Scientist: The target is the bacterial bifunctional transcriptional activator/DNA repair enzyme AdaA, with this sequence: MTLEEMWKAVSENNASYDGIFFYAVKSTGIYCRPSCKSKTPKRENVCFFNTAEQARAEGFRPCKRCRSDLLDYKPIKEIAEKVKRRLGDSFRKSCKLNRELRQLGISQRRMAEIFKGEYGITLSKYMSNLRLKEAKRLLSDTNDEIINIAYSVGFDRLSSFYRFFKNGTGLPPAAYRKECRK

The starting minibinder is: PSKEERLRMGRRRYRELKRSGDKAEAGRQLKKLEDALHNLWKEAAGDPELQLEIIMLMEKVIELMLEIEDAAQ

Modelled complex:
């Protein structure tokens, strides 16, 4: 992350960056999480650290209000869960993955690292699994036209959806629906 | 030509491509046919019976395309 990205996150109290970096206020000697609700310091009084250990090595103490000393146990998991929820919301709206991840305010590379570290699979694979699960549910539980199902799970063309679904299940969508109705 | 005539032309084209011995060329032409049917389906908004007929042909076109792709593996 650049210094400008970190400063923007601090200025906005952006909790999406909690556990990614810390800021320290030279005048108080306290290091904080980006989401800290304390008064935003002057830019000239702030320095940044990648870890709480680095901040402590420079003589800074944890903030009692934001408990920056507890960050390693909770906020990384919370960031990963937030990414997972965001992916779960986005596939239904035919939104591109990159746009949805950008709303979290974290670089695409960093977000992929956190997600893969926490869940063991890529964001792209996880998104594909969500789309397939929802497509199966709609084919089984509704009489919706297959072209409309394709749109609702994020495909622009029926052929792309047919190929995706057949690759994921071994059956075209129409055949899958027929098997579910036996 | 009317939407109904374009659909009849699409059905004829599908039958021609289904019988074609040149599978690679038929696959390319089926992609063009799918695009034309997708556009026709959009233009038929407000006519649900016609839209259903277009979707039925589109599904046949796509199934044949997938069959050709599988055979090429």
């Amino acid at each position: 992350m650049t210094l400008e990205e970190m400063w923007k996150a601090v200025s906005e109290n952006n909790a999406s960056y909690d556990g990614i970096f810390f800021y320290a206020v030279k005048s108080t000697g306290i290091y904080c999480r980006p989401s800290c609700k304390s008064k935003t310091p002057k830019r000239e009084n702030v320095c940044f650290f990648n870890t709480a250990e680095q901040a402590r090595a420079e003589g800074f103490r944890p903030c009692k209000r934001c408990r920056s000393d507890l960050l390693d146990y909770k906020p990384i998991k919370e960031i990963a869960e937030k990414v997972k929820r965001r992916l779960g919301d986005s596939f239904r709206k035919s939104c591109k993955l990159n746009r949805e991840l950008r709303q979290l305010g974290i670089s695409q590379r960093r977000m992929a690292e956190i997600f893969k570290g926490e869940y063991g699979i890529t964001l792209s694979k996880y998104m594909s699994n969500l789309r397939l699960k929802e497509a199966k549910r709609l084919l089984s539980d509704t009489n919706d036209e297959i072209i409309n199902i394709a749109y609702s799970v994020g495909f622009d063309r029926l052929s792309s959806f047919y190929r995706f679904f057949k690759n994921g299940t071994g059956l075209p969508p129409a055949a899958y629906r027929k098997e579910c109705r036996k | 030509p009317s939407k109904e005539e374009r659909l009849r032309m699409g059905r004829r084209r599908y039958r021609e491509l289904k019988r074609s011995g040149d599978k690679a060329e038929a696959g390319r032409q089926l992609k063009k046919l799918e695009d034309a049917l997708h556009n026709l389906w959009k233009e038929a908004a407000g006519d649900p019976e016609l839209q259903l007929e277009i979707i039925m042909l589109m599904e046949k076109v796509i199934e044949l395309m997938l069959e050709i792709e599988d055979a090429a593996q």

All structures and binding changes here are computed predictions, not observations.

The first round mutates the binder with D35E and W41Y. Good idea or bad idea for binding?

Colleague: Good idea: predicted affinity rises, and this variant becomes the parent for further mutations. In the binder's second helix, E35 keeps the aspartate's salt bridge to target R157. W41 lay against target I147 and Y151, whereas the smaller Y41 meets only I147, and binder M58 loses its contact with I147. These contacts don't explain the gain, and neither mutation can be credited alone.

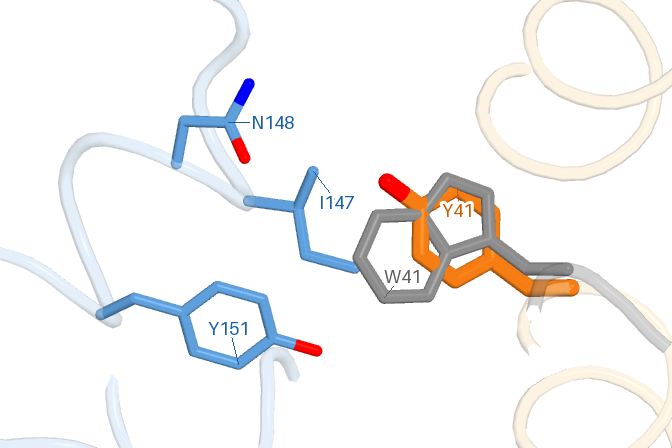
W41Y is shown near target I147, N148 and Y151, with the old side chain gray, the new one orange and target residues blue. Dashes in these pictures mark polar contacts in a single prediction; the discussion ignores those that don't recur across predictions.

Scientist: Does the L66T, E69S variant lose affinity for the target?

Colleague: Yes, the predicted loss is large, so the parent stays. In the binder's third helix, L66 rests against target Y162 and R163, and E69 forms a salt bridge with that arginine. The variant can't be placed reliably. Presumably the shorter, polar side chains give up both nonpolar packing and charge pairing.

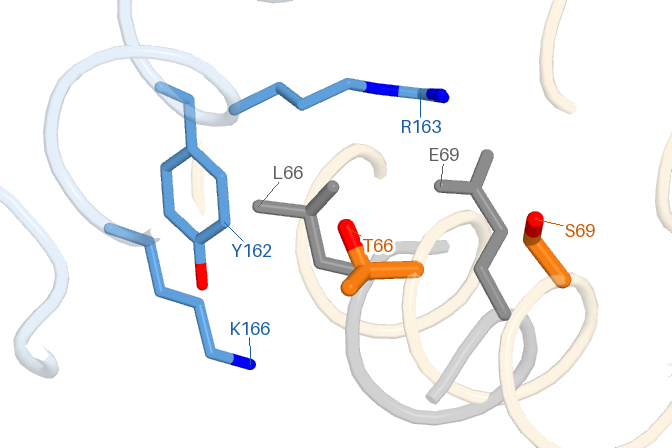
L66T and E69S are shown with target Y162, R163 and K166.

Scientist: How would binding shift if the binder took on M65E?

Colleague: It is predicted to weaken sharply, and the mutation is dropped. M65, in the third helix, only grazes target R163, and the variant has no dependable bound structure. So slight a contact doesn't explain the loss. Perhaps methionine supports the binder's own packing, where a charge would be costly.

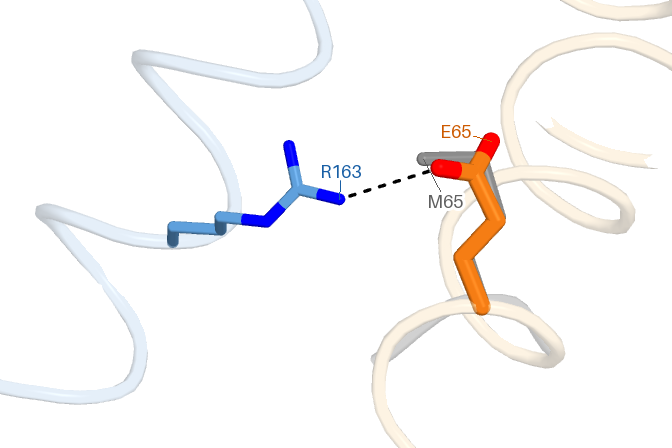
M65E is shown beside target R163.

Scientist: Do E34Q, E35D and E63I together strengthen binding?

Colleague: No, modelled binding gets far weaker, so none is kept. The parent's E34 and E35 both form salt bridges with target R157, while its E63 leans on target Y162. The new contacts are uncertain. Neutralizing one acid and shortening its neighbor may loosen the hold on R157, but E63I could also contribute.

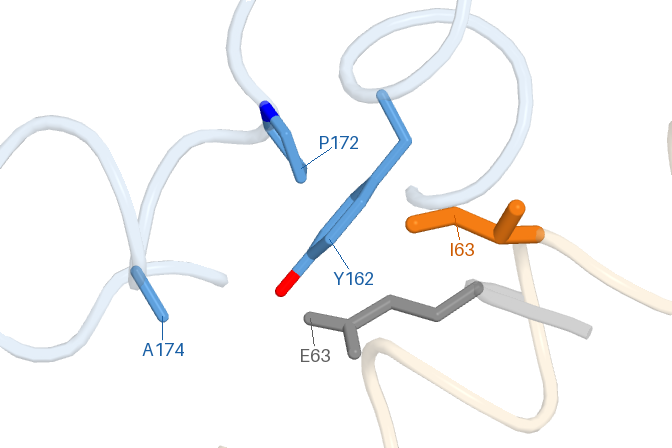
E63I is shown with target Y162, P172 and A174.

Scientist: And H38W, good idea or bad?

Colleague: Bad idea; predicted binding drops, and histidine stays. Either ring sits against target R157 from the second helix. With tryptophan, binder E63 gains contact with target P172, but binder E34 and M58 lose their packing against target S159 and L158, respectively. The bulkier ring may nudge the helices out of their seat.

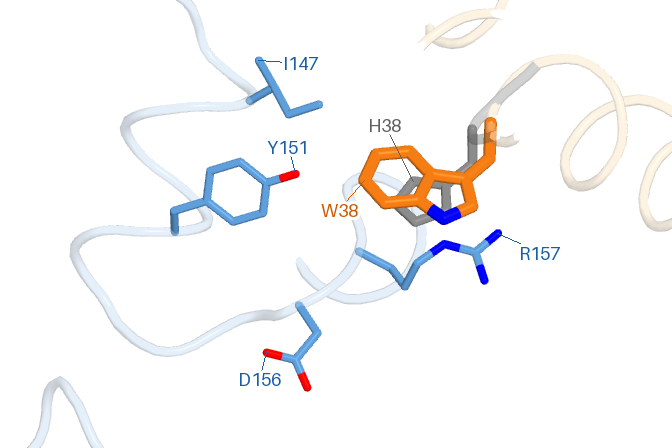
H38W is shown among target I147, Y151, D156 and R157.

Scientist: Does the I62Y variant lose affinity?

Colleague: Yes, a great deal in the prediction, so the parent keeps isoleucine. From the third helix, I62 nestles against target L158, S159 and Y162. No trustworthy bound arrangement emerges with tyrosine. A plausible reading is that this patch suits a compact hydrophobic side chain and lacks room for a long aromatic one.

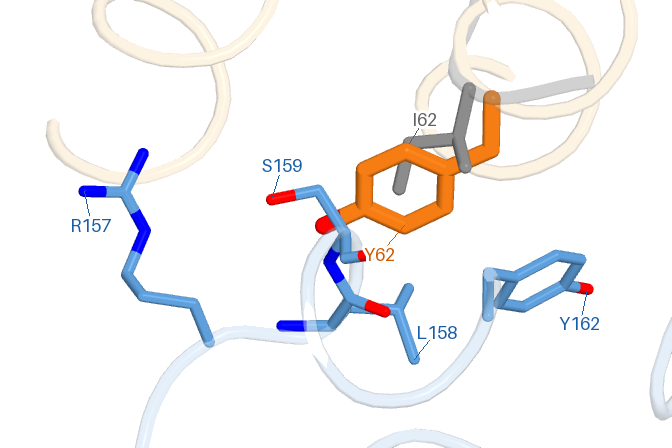
I62Y is overlaid on the parent's pose, with target R157, L158, S159 and Y162.

Scientist: What would happen to binding with E34R and E35D?

Colleague: It is expected to weaken greatly, and the parent stands. Both original glutamates pair with target R157, and binder E34 also touches target S159. Where the variant sits is unclear, but an arginine at 34 would probably repel R157. This round doesn't separate that effect from shortening residue 35.

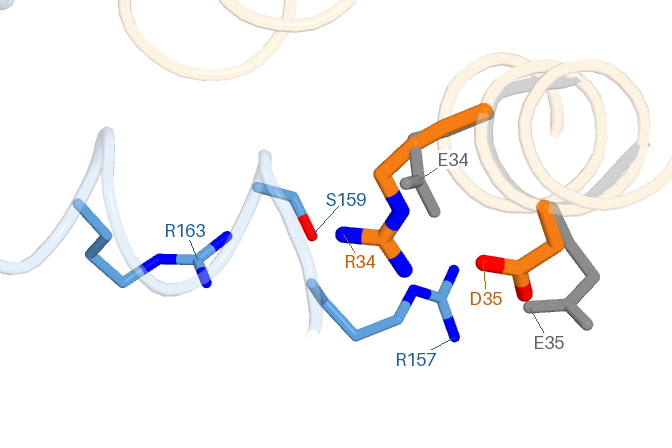
E34R and E35D are overlaid on the parent's pose, with target R157, S159 and R163.

Scientist: Does combining E35D, Y41F and I62E strengthen binding?

Colleague: No, computed binding is much weaker, and the set is discarded. In the parent, these positions meet target R157, I147 and the patch around L158, respectively; the variant's placement is unresolved. Burying a charge at 62 is a reasonable suspect, since glutamate would have to shed water against a largely nonpolar surface, though it isn't tested alone.

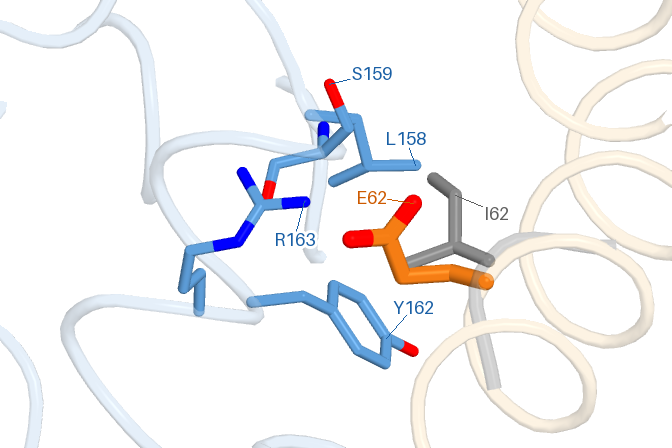
I62E is overlaid on the parent's pose, with target L158, S159, Y162 and R163.

Scientist: Is L52H a good or a bad idea for binding?

Colleague: A good one: predicted affinity rises, making this the new parent. L52, in the third helix, hardly reaches E145 in a target loop, whereas H52 forms a hydrogen bond to it. Leucine has nothing to offer a carboxylate, so supplying a hydrogen-bond donor likely accounts for the gain.

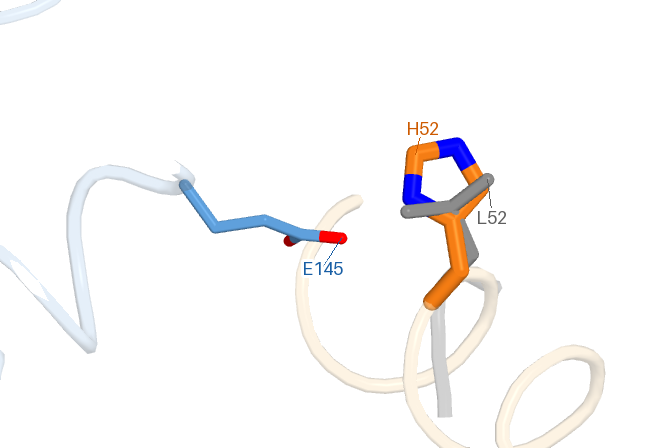
L52H is shown beside target E145.

Scientist: Does the variant with E34Q, Y41F and E53Q lose affinity?

Colleague: Yes, modelled affinity falls, so the parent is unchanged. Q34 lacks the glutamate's salt bridge to target R157 and only brushes target S159. F41 meets target I147 as tyrosine did, residue 53 has no lasting target contact either way, and binder I55 gains contact with target E145. Losing the acid at 34 seems the likeliest cause, although it isn't isolated.

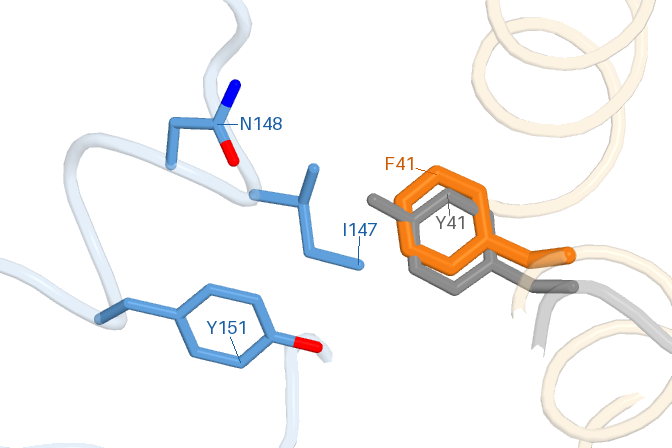
Y41F is shown with target I147, N148 and Y151.

Scientist: How would binding shift with E34D, I55N and M58H?

Colleague: It is predicted to strengthen, and all three pass into the parent. D34 gives up the salt bridge to target R157 and forms a hydrogen bond to target S159, which E34 simply rested against. N55 and H58 keep their predecessors' contacts with target I147 and L158, and binder E59 gains packing against target I146. The shorter acid may suit the serine better, but the credit belongs to the set.

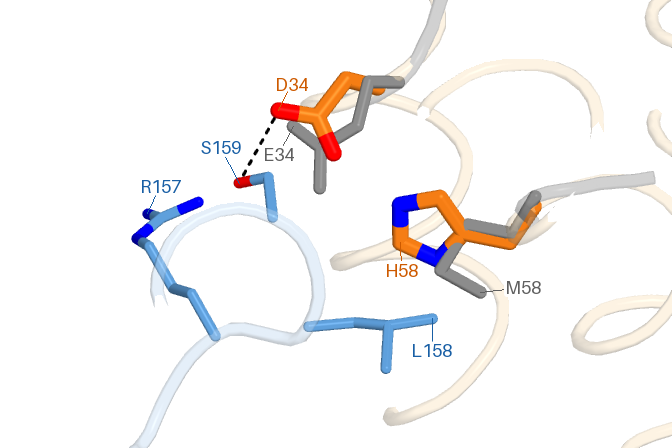
E34D and M58H are shown with target R157, L158 and S159.

Scientist: Do E35D and Y41H strengthen binding?

Colleague: No, predicted binding stays about the same, and the parent is retained. D35 still pairs with target R157, and H41 still lies against target I147. Binder N55 adds a hydrogen bond to target E145, with no evident net benefit. The shorter acid and the smaller ring appear able to do the same jobs.

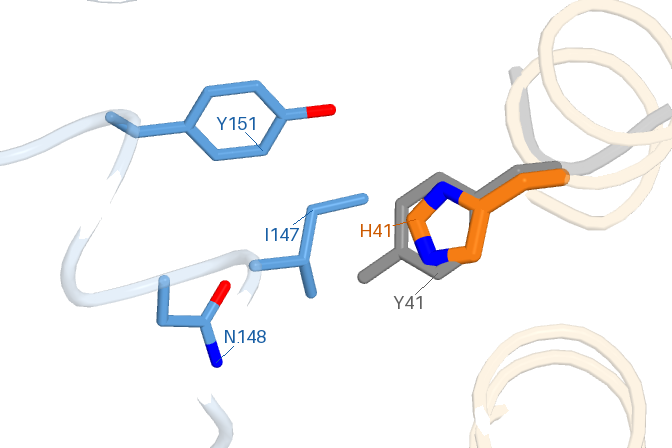
Y41H is shown with target I147, N148 and Y151.

Scientist: E63F with E69S: good idea or bad?

Colleague: Bad idea; computed binding drops, so neither is carried forward. Binder residue 63 switches from target Y162 to P172, and S69 loses the glutamate's salt bridge to target R163. Binder E59 gains a hydrogen bond to target Y162, apparently without making up the difference. Both rounds containing E69S fare poorly, suggesting that its charge matters, though each includes another mutation.

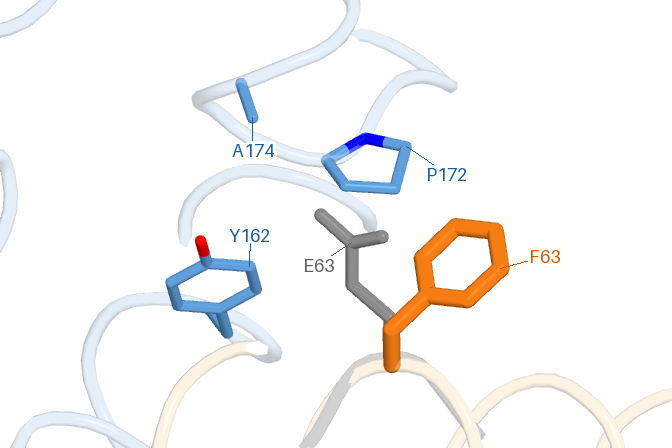
E63F is shown with target Y162, P172 and A174.

Scientist: Does the Q29E variant lose affinity?

Colleague: No, predicted affinity is roughly preserved, and the parent keeps Q29. Neither side chain at this second-helix position makes steady contact with the target, so the added charge probably has no partner there.

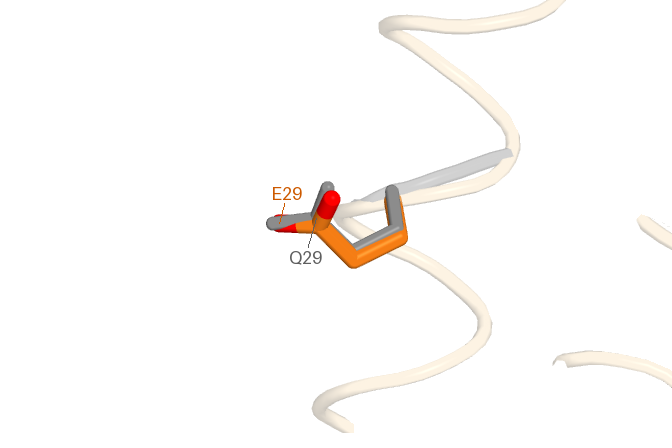
Q29E is shown with no target residue close enough to draw.

Scientist: How would binding respond to K31E and E35D?

Colleague: It is expected to stay about level, so the parent remains. K31, in the second helix, has no persistent target contact, and E31 only skims target R163. D35 preserves the salt bridge to target R157. An extra acid merely near an arginine seems to add little.

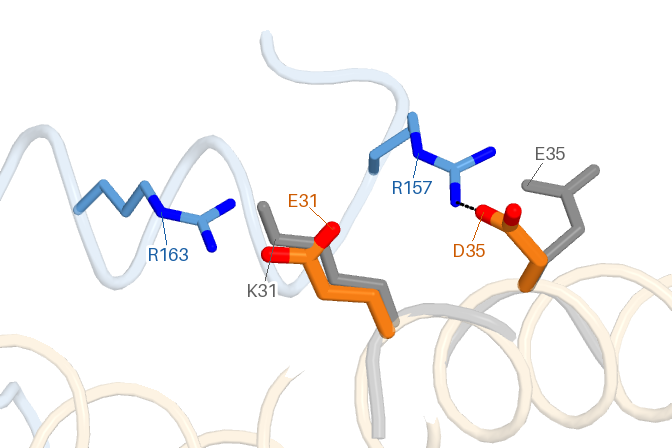
K31E and E35D are shown with target R157 and R163.

Scientist: Which design comes out best overall?

Colleague: The one carrying E34D, D35E, W41Y, L52H, I55N and M58H. It is predicted to bind far better than the start, and its interface is modelled with confidence.

Its sequence is: PSKEERLRMGRRRYRELKRSGDKAEAGRQLKKLDEALHNLYKEAAGDPELQHEINMLHEKVIELMLEIEDAAQ

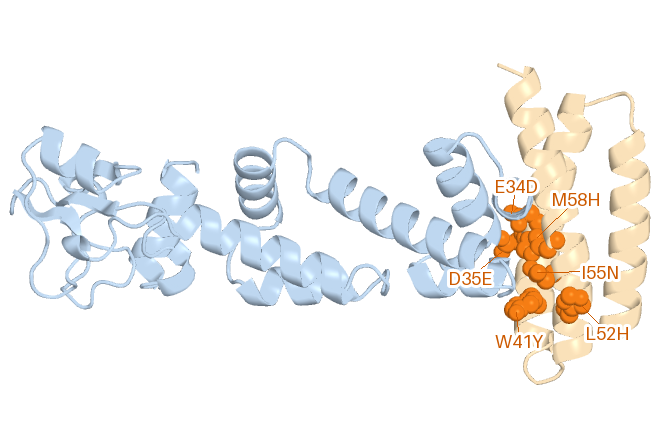
The whole final complex is shown with the target pale blue, the binder pale orange and side chains that differ from the start as orange spheres.

Scientist: So what does this target want from a binder?

Colleague: The predictions favor a hydrophobic center with polar partners around it. Binder I62 supplies a compact nonpolar side chain for target L158, S159 and Y162, and binder L66 continues the packing over Y162 and R163. Acids at binder 35, 69 and 70 pair with target R157, R163 and K166, respectively. Either acid seems acceptable at 35, and 70 is never varied.

They also favor hydrogen-bond partners: histidine at 52 for target E145, the only gain traced to a single mutation, and aspartate at 34 for target S159. Modest rings at binder 38, 41 and 58 rest against target R157, I147 and L158, with binder N55, E59 and E63 completing the packing.

They disfavor bulky aromatics at 38 or 62 and glutamate at 65. Less certainly, because those mutations come in groups, they argue against charging 62, shrinking 66 to a polar residue, or removing the acids at 34, 63 and 69.